A surface crowded with aspartates and glutamates is awkward to cover: each carboxylate that loses its water needs a new partner, while the nonpolar side chains between them need close packing. This is the problem posed to a 78-residue helical minibinder by a site on ribosomal small subunit pseudouridine synthase A from Vibrio parahaemolyticus serotype O3:K6.

Target sequence: MRLDKYLCDALGATRKQATKIIKSGEVLVDGEVQKSGSFKVPEGGVVEWDGREVGAPGPRYIMLYKPADFVCSHEDGYNPTAFVLLDEPKVENLHFAGRLDVDTTGLVLITDDGQWSHRITSPKHKCKKTYRVWLADAIQPDYVEKFAQGIELRNEREATLPAHLEIVNEAENEVLLTIVEGKYHQVKRMFAALGNKVELLHRERIGDIVLDDTLEPGDYRYLTQEEVDSVWN

Starting binder: MTELDEQQAAILAEYRAKMTALISKMRNKRNREFGERLRDYILDWFARNPAPSAEELERRLQAFLEYLERKYRRDAAQ

The predicted pose of the binder on its target:
């Protein structure tokens, strides 16, 4: 990899900024000053800038508490993009591993590792997702059974796969719903099919990754290695 | 999409001042720079994409201000 590209990718510098840093003589590769941006960094080579090692660019895995009124897209047409909430280099290289609707809040996963994100989003893997749901109308006694049996949705050939409903607070019409698929607006459509309406929707879990309770809306953190590895289970 | 009217322009200017004042109190340089980028992006976005009403604009900008207030609190705790 060219040294200038290495610094662009690792530090989020522009090509012009990287060239300037390199030409200043502040960059070492394997202990020797390099002043050429075209210098090829050896595989496993140690790059240092200003006395600190510059680690090779690697895959990133981020948990974001998505607030309402942001889109999970690089394009900000009808709403601002959730990517602006990330104070990270090279944000344009990131993508969502599972999107949320604009008005839905909670856990989104963001990465530049396409194989990792595919493991989460592919219907074949039936990745569990848990939503907290506040309903307009009272919870009915037969909901638990109906979600477990599957619900027929308008314009779908097959009923939904078995889903797990847990009643959290009857006075607040609050439930937890775990599904293993991701049809368009599925949670909202499932309750609509039962004659109810979702008023608030919040995703708190994807697989074994749980939204960190220290995060507030708009906050993010990097996943732990345990969280990253859990998607392969 | 509607044109940006004088009422919404005034609301944007008011919230720019509020966000700027809050950002200037942040001790961490990286947090200040990020706050400035977010402020500029959000206010420019609403200037290009006016809200359906002044009430809706204020609600959404207040949510951003509260987000920045949380960052200020965390910055102070470091």
């Amino acid at each position: 990899m060219r040294l200038d590209k290495y610094l662009c990718d690792a530090l989020g510098a522009t090509r012009k900024q990287a060239t300037k840093i390199i030409k200043s003589g502040e960059v070492l590769v394997d202990g020797e000053v390099q002043k050429s941006g075209s210098f090829k960094v050896p595989e496993g080579g140690v790059v240092e800038w200003d006395g600190r090692e510059v680690g090779a660019p690697g895959p990133r895995y981020i948990m974001l508490y998505k607030p309402a009124d942001f889109v999970c897209s690089h394009e900000d047409g009808y709403n601002p993009t959730a990517f602006v909430l990330l104070d990270e280099p090279k944000v344009e290289n990131l993508h969502f591993a599972g999107r949320l609707d604009v008005d839905t809040t909670g856990l989104v996963l963001i990465t530049d590792d396409g194989q990792w994100s595919h493991r989460i989003t592919s219907p074949k893997h039936k990745c569990k997702k848990t939503y907290r749901v506040w309903l307009a109308d009272a919870i009915q006694p037969d909901y638990v059974e109906k979600f477990a049996q599957g619900i027929e949705l308008r314009n779908e050939r097959e009923a939904t796969l078995p889903a797990h409903l847990e009643i959290v607070n009857e006075a607040e019409n609050e439930v937890l719903l775990t599904i293993v698929e991701g049809k368009y607006h599925q949670v909202k459509r499932m309750f609509a099919a039962l004659g109810n309406k979702v008023e608030l929707l919040h995703r708190e879990r994807i697989g074994d990754i749980v939204l960190d309770d220290t995060l507030e809306p708009g906050d993010y953190r990097y996943l732990t290695q345990e969280e990253v590895d859990s998607v392969w289970n | 999409m509607t044109e940006l009217d004088e009422q919404q322009a005034a609301i944007l200017a008011e919230y720019r001042a509020k966000m700027t004042a809050l950002i200037s109190k942040m001790r961490n340089k990286r947090n200040r720079e990020f706050g400035e980028r977010l402020r500029d992006y959000i206010l420019d976005w609403f200037a290009r994409n006016p809200a359906p009403s002044a009430e809706e604009l204020e609600r959404r900008l207040q949510a951003f201000l509260e987000y920045l207030e949380r960052k200020y609190r965390r910055d102070a705790a470091q």

All structures and effects on binding here come from computation, not experiment. Each trial makes substitutions in the best binder so far, called the reference, and is judged against it.

Trial 1 makes F34H/W45H in the binder's second helix. Phe34 rests on target Leu85 and Asp87, while Trp45 covers target loop residues Asp76, Tyr78, Asn79 and Pro80. Predicted binding is slightly reduced, and the start remains the reference. His45 hydrogen-bonds to that loop, but His34 leaves target Leu85, and binder Arg30 loses its salt bridges. Those losses may outweigh the new bonds.

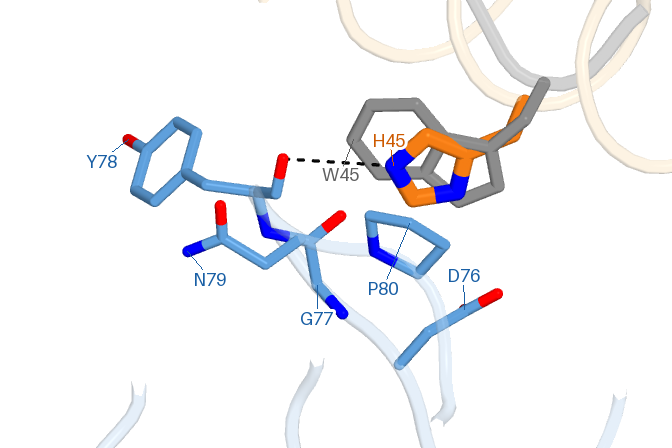
W45H beside target Asp76 to Pro80, with the old side chain gray, the new one orange and target residues blue. In every panel, a dashed line is a polar contact in that particular model; the description keeps to bonds found in a majority of the models.

Trial 2, R60K/Y67L, alters the third helix, where Arg60 hydrogen-bonds to target Asp69 and Asn79 and Tyr67 lies against target Gly218. Predicted binding is essentially unchanged, so neither is kept. Both new side chains only graze the target, while binder Asn28 gains hydrogen bonds to target Asp50, possibly compensating.

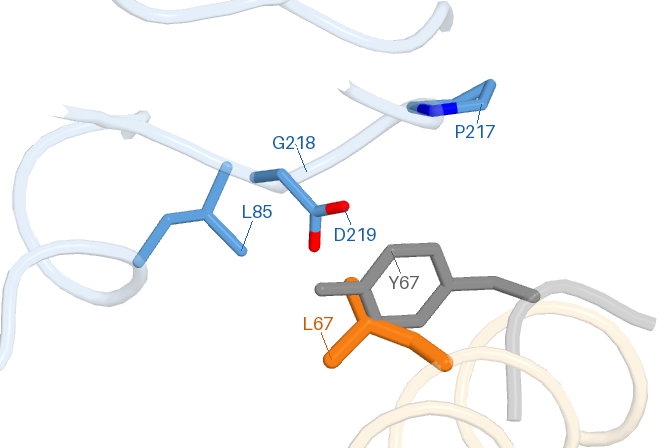
Y67L with target Leu85, Pro217, Gly218 and Asp219.

Trial 3 combines W45H/R74K. Trp45 covers the target's Asp76 loop, and Arg74, in the third helix, pairs with target Glu216 and Asp219. Predicted binding is improved, and this variant becomes the reference. Lys74 keeps both salt bridges, while His45 hydrogen-bonds to the target's Asp76 side chain and the backbone of Gly77 and Tyr78. A smaller, polar ring plausibly suits this loop, though neither substitution is tested alone.

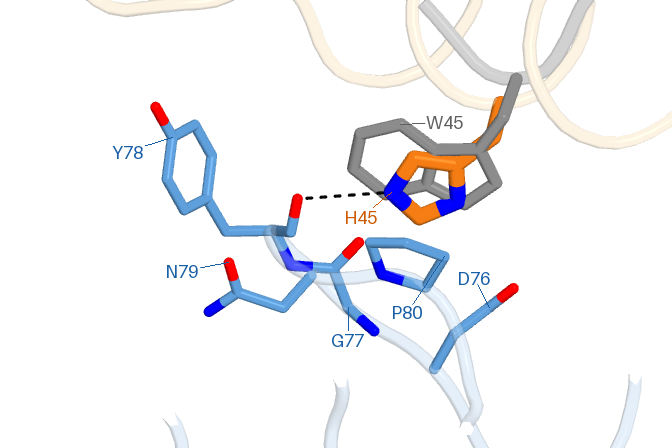
W45H with target Asp76, Gly77, Tyr78, Asn79 and Pro80.

Trial 4 places F46Y/R48E/A51P around the end of the second helix. Phe46 brushes target Tyr78 and Pro80, Ala51 brushes that same tyrosine, and Arg48 has no lasting target contact. The variant is expected to be a slightly stronger binder, and all three are carried forward. Tyr46 settles against target Pro80, and binder Ile42 and Asn49 reach target Phe70 and Tyr78, respectively. Glu48 and Pro51 make no steady contact, so closer packing nearby may explain the gain.

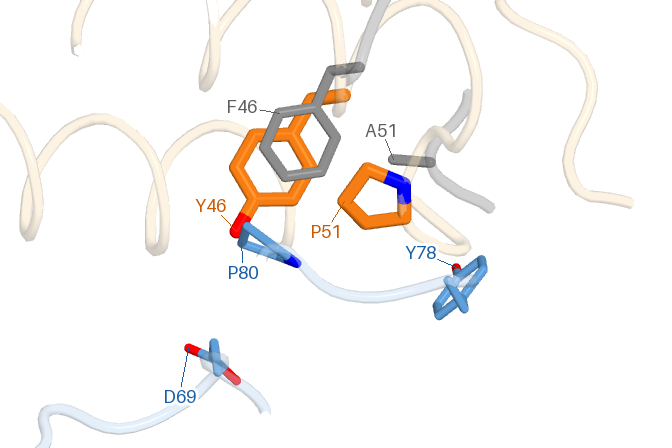
F46Y and A51P with target Asp69, Tyr78 and Pro80.

Trial 5 introduces F34H/P52K. Phe34 now spans target Leu85, Leu86 and Asp87; Pro52, in a binder loop, has no regular partner. Predicted binding is reduced, and the reference stands. His34 retains only target Asp87, Lys52 skims target Tyr78, and binder Arg30 loses a hydrogen bond. Uncovering the leucines without adding polar bonds is a likely cost.

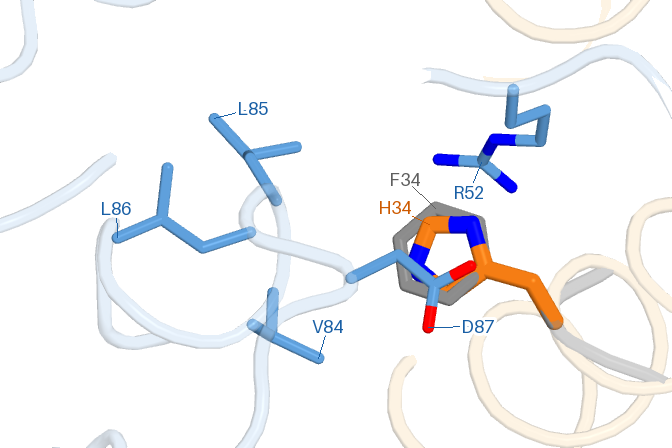
F34H near target Arg52 and Val84 to Asp87, with the old binder laid onto the new pose.

Trial 6 tests P51Y/Y67V. Pro51 has no steady contact, whereas Tyr67 touches target Leu85 and Gly218. Predicted binding stays about level, and the pair is dropped. Tyr51 meets target Tyr78 and hydrogen-bonds to target Asn79, but the short Val67 hardly reaches the surface. A gain at one position may cancel a loss at the other.

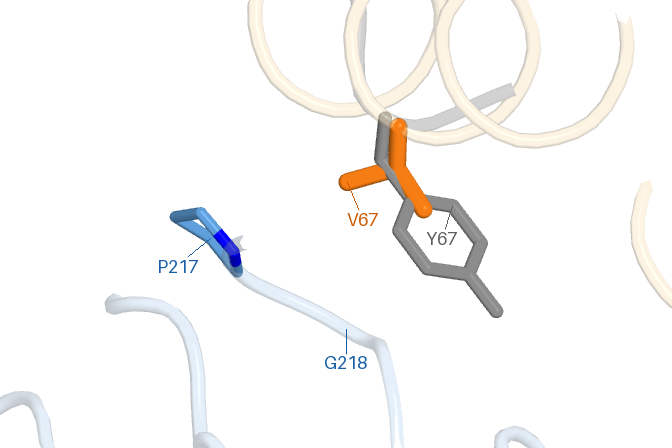
Y67V near target Pro217 and Gly218, with the old binder overlaid on the new pose.

Trial 7 makes T20S/E36L/R60K. Thr20 and Glu36, in the first and second helices, do not engage the target; Arg60 touches its Asp69 and hydrogen-bonds to its Asn79. With predicted binding about unchanged, the reference stays. Ser20 and Leu36 remain unengaged, and Lys60 trades the hydrogen bond for a salt bridge to target Asp69, perhaps an even exchange.

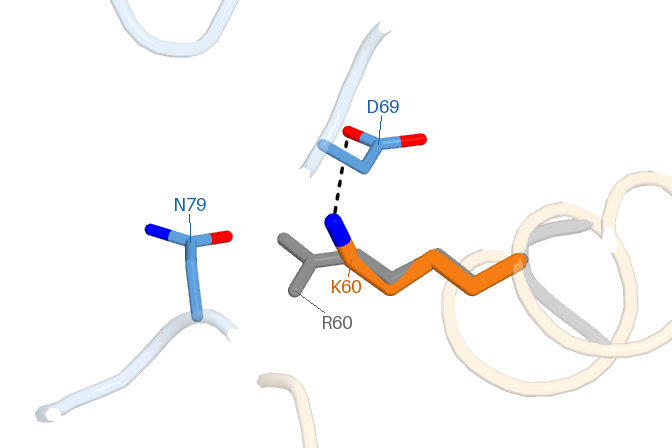
R60K near target Asp69 and Asn79, with the old binder overlaid on the new pose.

Trial 8 brings in L38W/R60N. Leu38, in the second helix, sits against target Val84, and Arg60 contacts target Asp69 and Asn79. The variant is expected to be a far weaker binder and is discarded. No reliable bound arrangement emerges, so its contacts cannot be read. Tryptophan may be too bulky here, or asparagine too short and uncharged for its site; the trial cannot separate them.

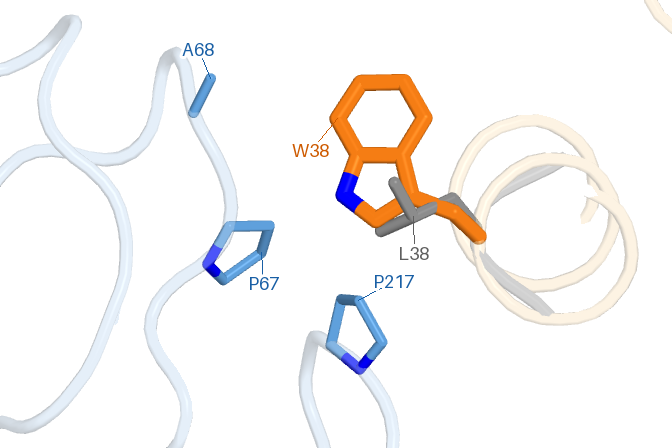
L38W with target Pro67, Ala68 and Pro217, the old binder laid onto the new pose.

Trial 9 pairs F34T/R70V. Phe34 covers target Leu85 to Asp87, while Arg70, in the third helix, forms a salt bridge with target Glu216 and bonds to the backbone of target Pro217. Predicted binding is roughly unchanged, and neither is retained. Val70 keeps only packing against target Glu216, but Thr34 hydrogen-bonds to target Arg52 and Asp87. These polar bonds may help offset the missing ring and charge.

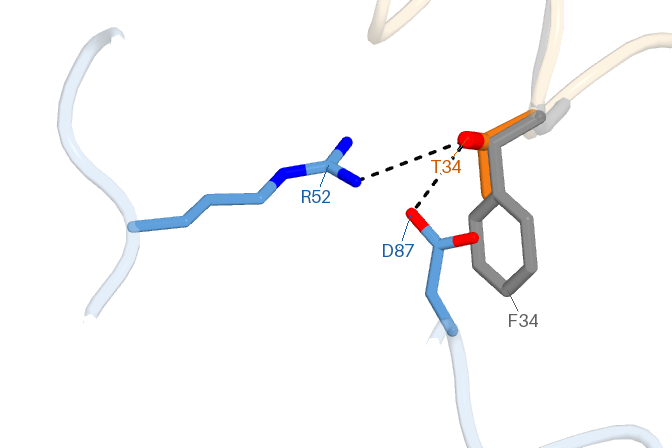
F34T near target Arg52 and Asp87, with the old binder overlaid on the new pose.

Trial 10 applies P52K/R60K, replacing the unengaged Pro52 and the Arg60 that contacts target Asp69 and Asn79. The variant is expected to bind about as well as the reference, which stays. Lys52 only brushes target Tyr78. Lys60 forms a salt bridge with target Asp69, while binder Arg30 loses one with target Asp87, so the changes may balance.

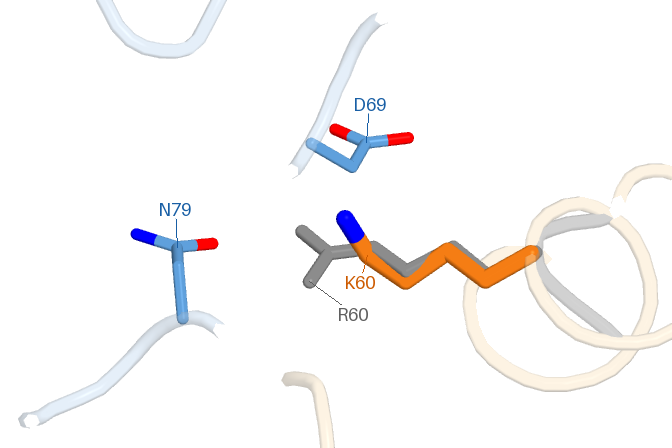
R60K beside target Asp69 and Asn79, the old binder superimposed on the new pose.

Trial 11 makes H45F/R60K. His45 hydrogen-bonds to target Asp76, Gly77 and Tyr78, and Arg60 to target Asn79. Predicted binding is slightly improved, and both substitutions enter the reference. Phe45 gives up the hydrogen bonds and lies across target Tyr78, Asn79 and Pro80, while Lys60 pairs with target Asp69. Aromatic packing seems able to replace polar bonding on this loop, although the gain belongs to the pair.

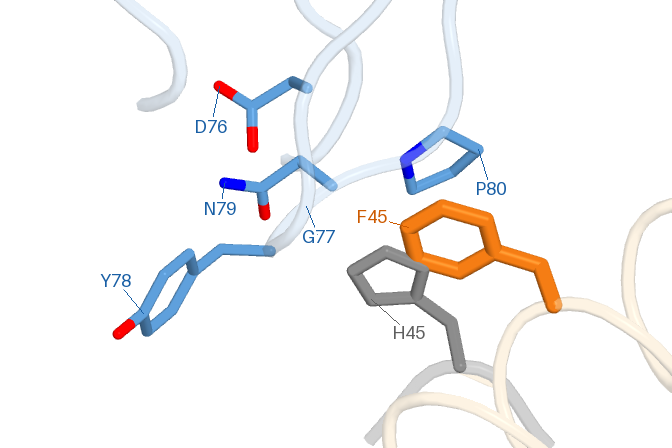
H45F beside target residues Asp76 to Pro80.

Trial 12 tests L38V/F45H, where Leu38 touches target Val84 and Phe45 covers target Tyr78 to Pro80. Predicted binding shows no clear change, so the reference holds. Val38 still reaches target Val84, suggesting that a smaller aliphatic group suffices. His45 restores the loop hydrogen bonds, while binder Lys74 loses its bridge to target Glu216.

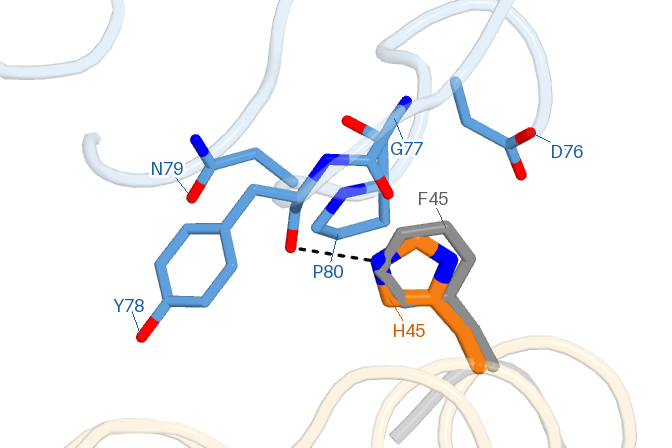
F45H with target Asp76, Gly77, Tyr78, Asn79 and Pro80.

Trial 13 combines F45H/P52T, changing the ring on target Tyr78 to Pro80 and a proline without steady contacts. Predicted binding is again about unchanged, and neither is adopted. His45 bonds to the target backbone from Gly77 to Asn79, and Thr52 finds no partner. Histidine and phenylalanine appear to be comparable ways of holding this loop.

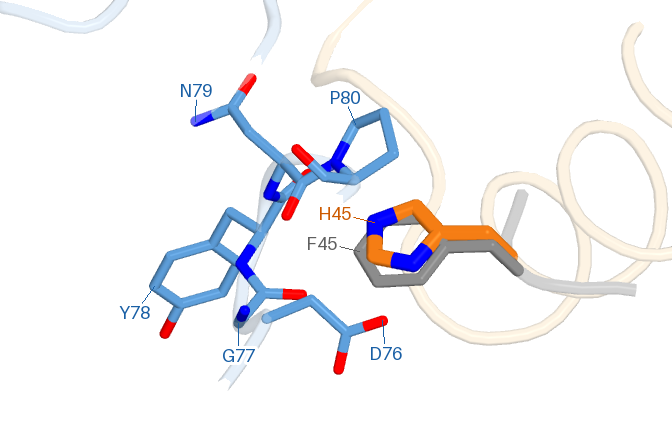
F45H against the target loop from Asp76 to Pro80.

Trial 14 makes D5E/E6R at the start of the first helix, where neither residue has a lasting target contact. The variant is expected to be neither a stronger nor a weaker binder and is set aside. Glu5 and Arg6 also stay off the interface, which probably explains the result.

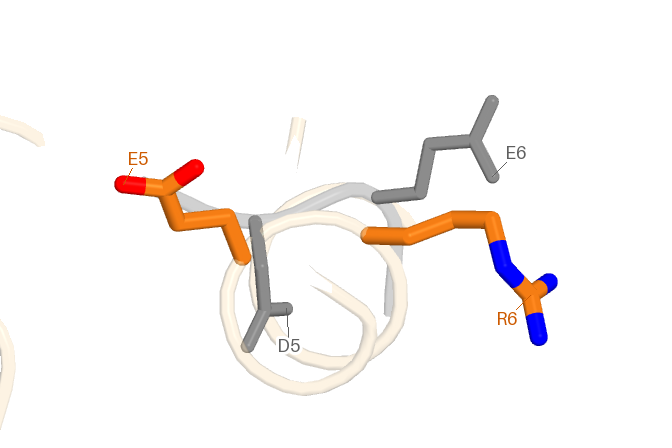
D5E and E6R, with no target residue close enough to be drawn.

The best design overall comes from trial 11. It differs from the start by W45F/F46Y/R48E/A51P/R60K/R74K and is expected to be a far stronger binder.

Final binder: MTELDEQQAAILAEYRAKMTALISKMRNKRNREFGERLRDYILDFYAENPPPSAEELERKLQAFLEYLERKYRKDAAQ

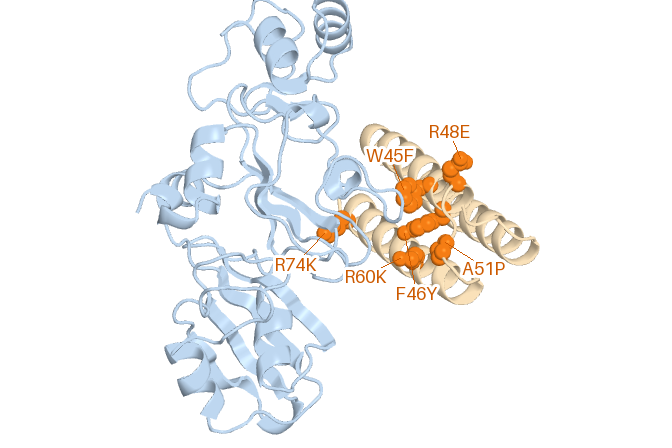
The final complex, with the target pale blue, the binder pale orange and side chains that differ from the start as orange spheres.

For this target, the predictions favor nonpolar packing flanked by positive charge. The binder's second helix supplies most of the packing: Phe34 on target Leu85 and Leu86, leucine or valine at 38 on target Val84, and Tyr41, Ile42 and Tyr46 around target Pro80. Binder position 45 suits a compact ring, either phenylalanine for packing or histidine for hydrogen bonds.

Around this patch, the favored design pairs binder Arg30 and Arg37 with target Asp87, binder Arg59 and Lys60 with target Asp69, and binder Arg70 and Lys74 with target Glu216, the lysine also reaching target Asp219. Smaller residues at binder positions 34, 67 and 70 can be tolerated in variants that gain other contacts, but bring no predicted advantage. The predictions argue against histidine at 34 and, most strongly, tryptophan at 38 combined with asparagine at 60, although none of these is tested alone.